Student: How can a small helical binder hold a site that mixes greasy side chains and aromatic rings with charges and exposed backbone? The target is an ACP S-malonyltransferase from Planctomycetota, or possibly one domain of it.

The target sequence: MRAIMADNDVHGQMNVMVSLLDSEAWREIWLGLNLSVRTFADLCLSHDVSDAVLWQACQKEQIVLITANRNKDGVDSLEATILACNTLTSLPVLTLADPNQISLSRPYANRVVESMLQYLLYIDNYRGVGRLWLP

The starting binder: MSLKKYKLSKDEKKYLRKFLRKQMSNGVIKKSDVKKLIKKIKDESLKKSLKKILEDDDSDDDEYLSPRNANEVMATVNRYLRYAKQ

Structure prediction before any mutation:
Amino acid sequence: MRAIMADNDVHGQMNVMVSLLDSEAWREIWLGLNLSVRTFADLCLSHDVSDAVLWQACQKEQIVLITANRNKDGVDSLEATILACNTLTSLPVLTLADPNQISLSRPYANRVVESMLQYLLYIDNYRGVGRLWLP
Amino acid sequence: MSLKKYKLSKDEKKYLRKFLRKQMSNGVIKKSDVKKLIKKIKDESLKKSLKKILEDDDSDDDEYLSPRNANEVMATVNRYLRYAKQ
Repeated sequence: MRAIMADNDVHGQMNVMVSLLDSEAWREIWLGLNLSVRTFADLCLSHDVSDAVLWQACQKEQIVLITANRNKDGVDSLEATILACNTLTSLPVLTLADPNQISLSRPYANRVVESMLQYLLYIDNYRGVGRLWLP
Repeated sequence: MSLKKYKLSKDEKKYLRKFLRKQMSNGVIKKSDVKKLIKKIKDESLKKSLKKILEDDDSDDDEYLSPRNANEVMATVNRYLRYAKQ
């Protein structure tokens, strides 16, 4: 595991979460994980790539994808890709249960960051589950 | 931790894999589905772990696990499959 990355639908939420990762509450834990934050540009990906391409690229680069995408429609949807391609050692996708609350509630956003950090610290316990829900 | 290997039958492994695939997309897990899973499994360690998650769930919803405990059910089942004897 090398990084976390935001899907297109949670760019604003990632900015809030990164701001909190730099706070006194979480900075030491985040730095200790030795993880980077990656972007579509860092992976040389267009923002309009399919969910299948995005998921595969994240798995190849050992990146935990953060998203709110629950789309099940189509063979290249995120759900269909996980069902078809997920292995017992694959990194999970971290799904924001309520992305709007991250923007509206500082306590809620802190709970999301705390939960994310717990999953990242113990990531090997969660490999293969396909999807985890935040908080 | 230790690299513990679990003794799951071939039928138990198939049932657990079906459970993971069914529940992954929902974001929610019914408490009744976990109770059914517990009745299907013979492995006492897995049963005990799943029962503890149900007992510790303090959500206001009597029908569904909290999202956090749904994740723990998924992770527990996946761990037993990952470390099951081949």

Tutor: It has to cover nonpolar surface while giving buried polar groups hydrogen-bond partners. Every structure and outcome here comes from prediction, with no binding measured. Each design is compared with the parent sequence, the best one up to that point.

Student: Take E72V, in the binder's fourth helix. Glu72 hydrogen-bonds to the target's Tyr126 and lies against it.

Tutor: Predicted binding is reduced, and the binder cannot be placed reliably. Valine is short and cannot accept that hydrogen bond, which may be why.

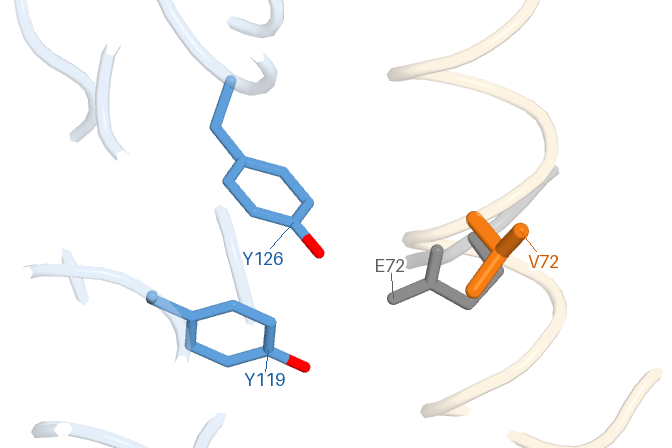
E72V near target Tyr119 and Tyr126, with the old side chain gray, the new one orange and target residues blue. The close-ups each come from a single predicted structure, whose polar contacts are dashed; some don't hold up in repeat predictions, and the text doesn't count them.

Student: What about R68E? Arg68, in the same helix, hydrogen-bonds to the target's Gln118.

Tutor: Predicted binding is essentially unchanged. Glutamate finds no lasting partner, so that bond seems dispensable.

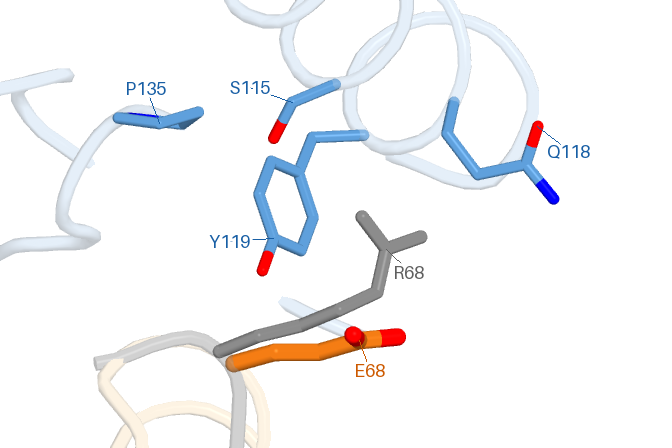
R68E near target Gln118 and Tyr119.

Student: And R68K with N71D? Besides Arg68, this replaces Asn71, which touches the target's Tyr119 and Leu132 and hydrogen-bonds to Tyr119 and the Trp133 backbone.

Tutor: The modelled interface deteriorates sharply, leaving no trustworthy pose. Since position 68 tolerates glutamate, I suspect Asp71, which brings a charge and lacks the amide's donor group, but the replacements are not separated.

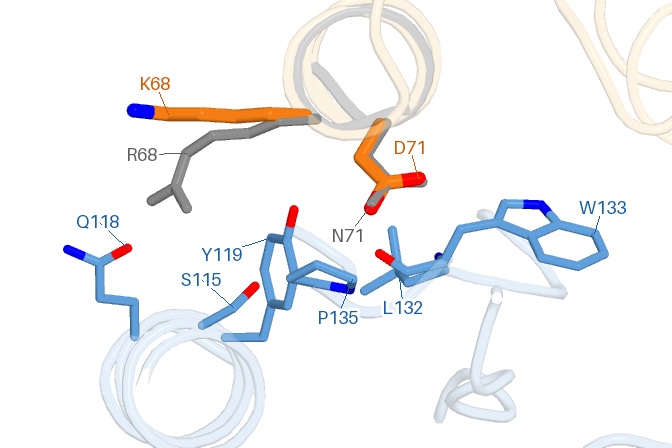
R68K and N71D, overlaid on the parent pose, near target Gln118, Tyr119 and Trp133.

Student: What does P67Y do? Pro67, also in the fourth helix, has no stable contact with the target.

Tutor: It is expected to enhance affinity greatly, and this becomes the parent sequence. Tyrosine rests against the target's Ala97 and Trp133, probably covering surface that proline cannot reach. Binder Ser25 also gains a hydrogen bond to target Lys72.

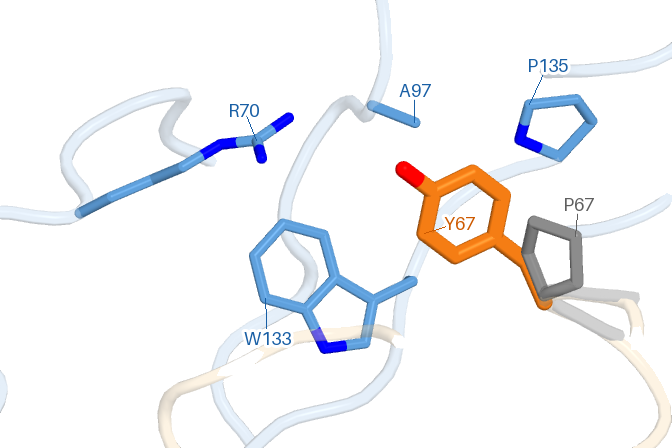
P67Y near target Ala97 and Trp133.

Student: How about N78H? Further along that helix, Asn78 hydrogen-bonds to the backbone of the target's Arg127 and touches Gly128.

Tutor: This is predicted to diminish binding. Histidine bonds to the target's Gly128 backbone instead and touches Val129, while binder Ser25 loses target Lys72. The ring may be too bulky beside this loop.

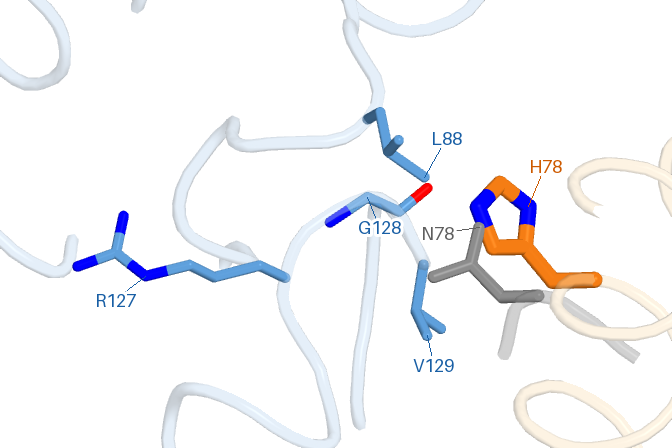
N78H near target Arg127, Gly128 and Val129.

Student: And N78D, replacing the same asparagine?

Tutor: Predicted binding is reduced. Aspartate only grazes the target's Gly128 and Val129, and the Lys72 contact again goes, although hydrogen bonds appear elsewhere. A carboxylate probably makes a poor neighbour for backbone carbonyls.

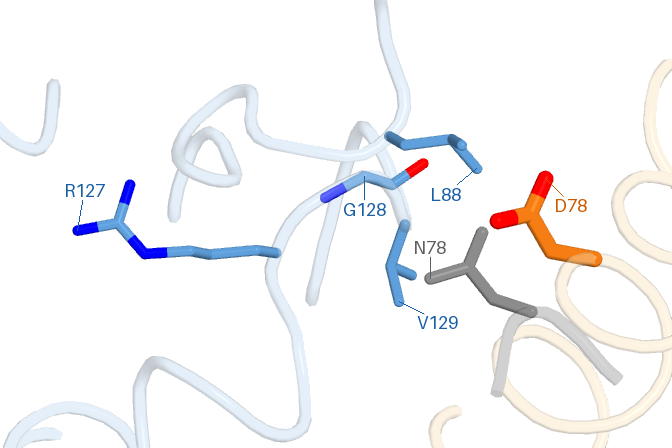
N78D near target Arg127, Gly128 and Val129.

Student: What of R21E, in the binder's first helix? Arg21 leans on the target's Leu83.

Tutor: The modelled interface fares about the same. Glutamate hardly reaches Leu83, suggesting that neither the contact nor the positive charge matters much.

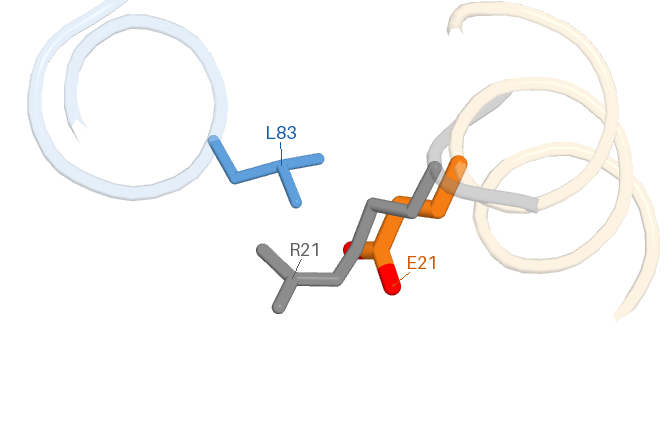
R21E near target Leu83.

Student: Suppose R21K comes with N71R, changing that Leu83 contact and the amide bonded to target Tyr119 and Trp133.

Tutor: The pair is expected to reduce affinity severely, and no dependable pose emerges. Position 21 accepts even charge reversal, so the likelier cause is a long, charged arginine where Asn71 fits closely, though this is not isolated.

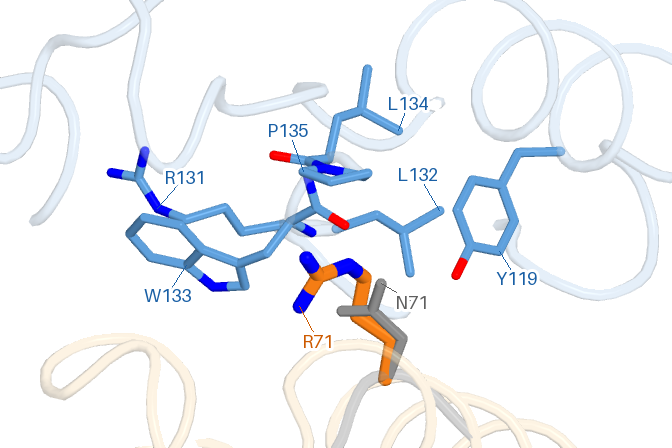
N71R, overlaid on the parent pose, near target Tyr119, Leu132 and Trp133.

Student: What about M24Q with N78A? Met24, in the first helix, touches the target's Ile82 and Leu83, and Asn78 bonds to its Arg127 backbone.

Tutor: Predicted binding is greatly improved, and both replacements enter the parent sequence. Gln24 keeps the Ile82 contact, and its backbone bonds to target Trp133. Ala78 merely brushes the target's loop, while binder Arg68, Met74 and Leu81 gain contacts with target Tyr119, Val129 and Leu88, respectively. A small, neutral residue at 78 may let the helix settle closer, but neither replacement can be credited alone.

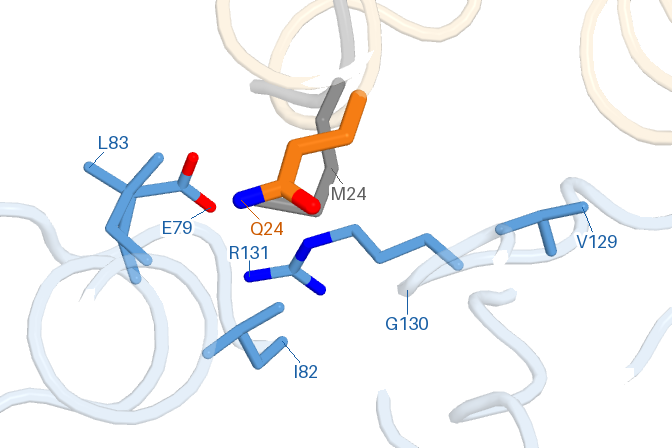
M24Q near target Ile82, Leu83 and Arg131.

Student: And Y67L, replacing the ring against the target's Ala97 and Trp133?

Tutor: Predicted binding is about level, so tyrosine stays. Leucine touches those residues only lightly. An aromatic ring is apparently optional, and simply replacing proline may account for part of the earlier gain.

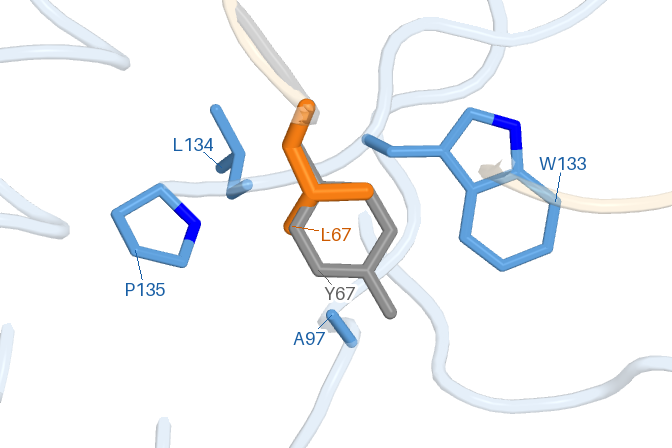
Y67L near target Ala97 and Trp133.

Student: Does R21L matter? Arg21 still lies against the target's Leu83.

Tutor: No real change in affinity is expected. Leucine keeps that contact, and binder Ala78 meets target Gly128. Position 21 again looks permissive.

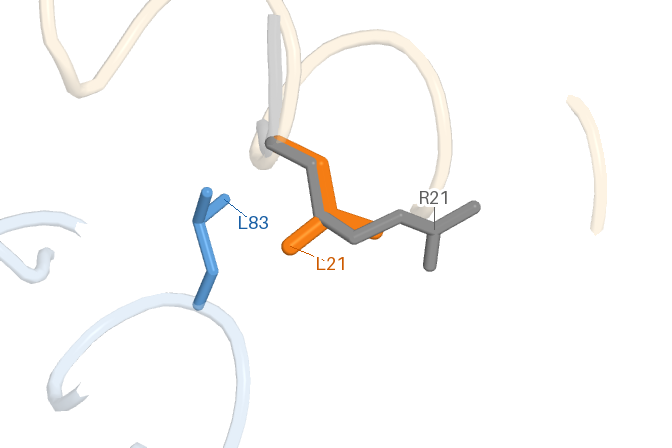
R21L near target Leu83.

Student: What about its neighbour, with L20V? Leu20 only skims the target's Leu88 and Gly128.

Tutor: The modelled interface deteriorates. Valine has no lasting target contact, and binder Arg68 and Met74 lose target Tyr119 and Val129. Leucine may brace the binder's helices, which a shorter, beta-branched residue would do less well.

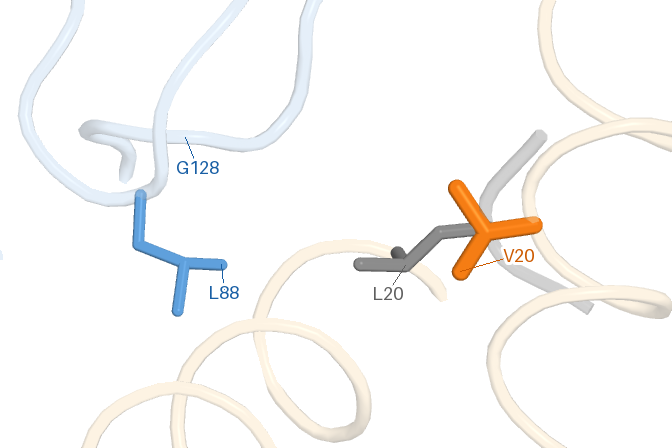
L20V near target Leu88 and Gly128.

Student: Consider Y67R with E72L. Tyr67 touches the target's Ala97 and Trp133, and Glu72 bonds to its Tyr126.

Tutor: Together they are predicted to diminish binding. Arg67 retains both contacts, but Leu72 loses Tyr126, and binder Arg68 lets go of target Gln118 and Tyr119. Given E72V, the missing glutamate is the likelier cause, though Arg67 may contribute.

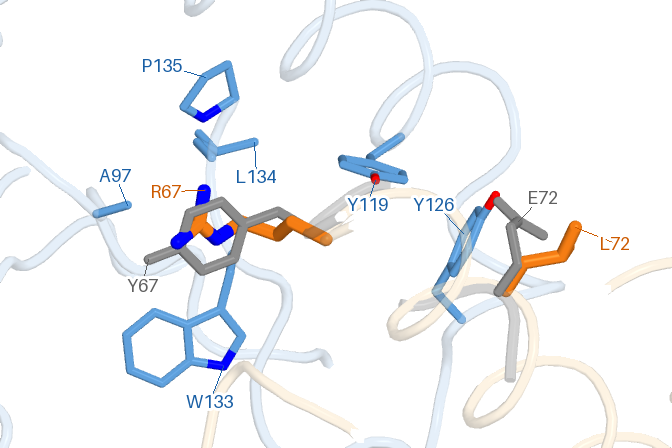
Y67R and E72L near target Ala97, Tyr126 and Trp133.

Student: How does S25N fare? Ser25, in the loop after the binder's first helix, touches the target's Glu79.

Tutor: It is expected to enhance affinity and joins the parent sequence. Asparagine hydrogen-bonds to the target's Glu79 backbone and Arg131, and touches Ile82. The backbones of binder Gln24 and Asn26 also bond to target Arg131 and Trp133. The longer amide, both donor and acceptor, seems to bridge the target's helix and strand.

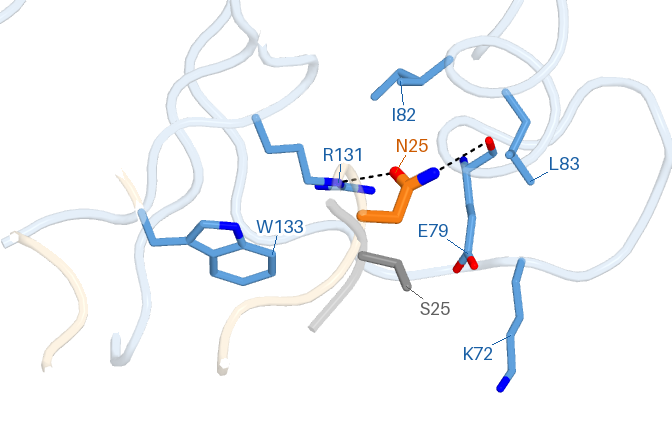
S25N near target Glu79, Ile82 and Arg131.

Student: And Q24S? Gln24 lies against the target's Ile82 and pairs backbone to backbone with Arg131.

Tutor: Predicted binding is reduced. Serine bonds to target Glu79, but both former contacts go, along with binder Asn25's hydrogen bonds and Ile82 contact. A longer side chain probably keeps this segment in position.

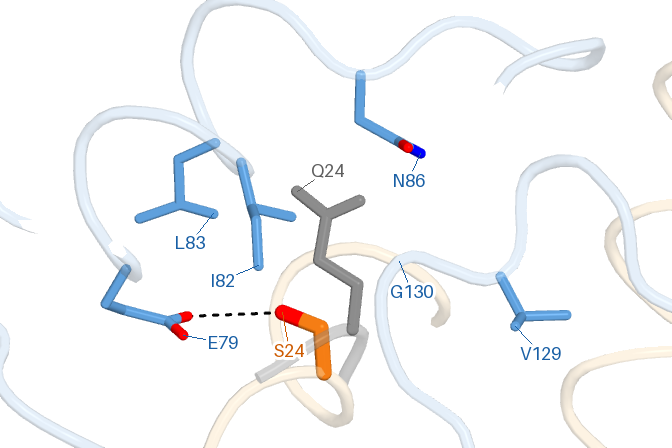
Q24S near target Glu79 and Ile82.

Student: What about Q23N, in the first helix? Gln23 makes no persistent target contact.

Tutor: Predicted binding is much the same. Asparagine also stays clear of the target, and losing the bond from binder Asn26 to target Trp133 has no evident cost.

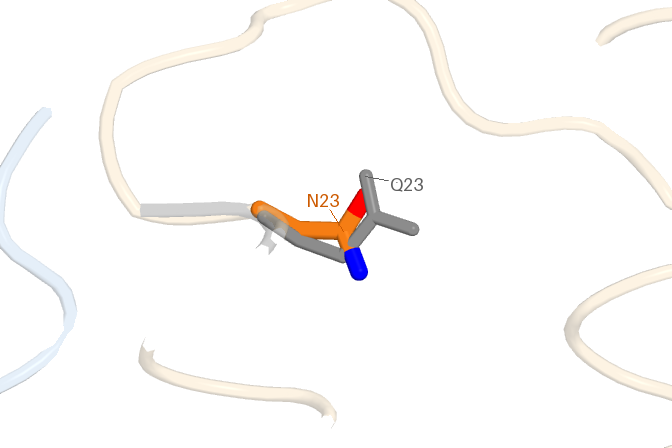
Q23N, with no target residue close enough to draw.

Student: And N26K? The backbone of this loop residue bonds to the target's Trp133.

Tutor: Affinity is expected to stay about the same. Lysine scarcely meets Trp133, and binder Gln24 loses its backbone pairing with target Arg131, so these bonds seem to add little.

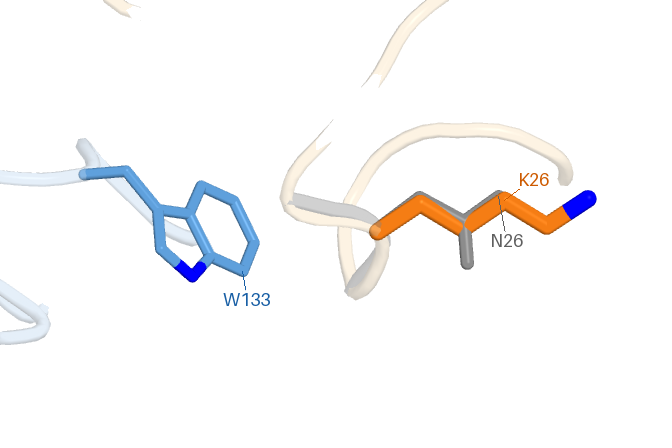
N26K near target Trp133.

Student: Which design is best overall?

Tutor: The one carrying M24Q, S25N, P67Y and N78A, with a confidently modelled interface and predicted binding far better than the start.

Its sequence: MSLKKYKLSKDEKKYLRKFLRKQQNNGVIKKSDVKKLIKKIKDESLKKSLKKILEDDDSDDDEYLSYRNANEVMATVARYLRYAKQ

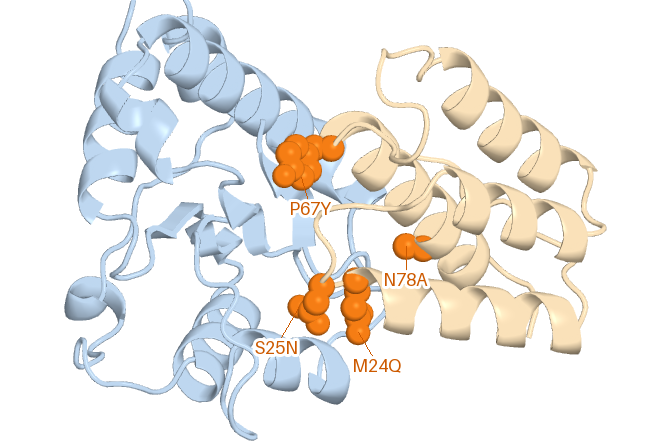
The final complex, with the target pale blue, the binder pale orange and side chains that differ from the start as orange spheres.

Student: So what does this target want from a binder?

Tutor: On the fourth helix, the predictions favor Asn71 against the target's Tyr119 and Trp133 backbone, and Glu72 against its Tyr126. Position 67 suits tyrosine or leucine beside target Ala97 and Trp133. Alanine at 78, seen only together with Gln24, accompanies nonpolar contacts with target Val129 and Leu88. Around the first helix, they favor Leu20, Gln24 against target Ile82, and Asn25 linking target Glu79 and Arg131.

Binder positions 21, 23, 26 and 68 tolerate the single replacements tried. The predictions argue against proline at 67, aliphatic residues at 72, histidine or aspartate at 78, shortening 20 or 24 and, judging only from paired replacements, a charge at 71.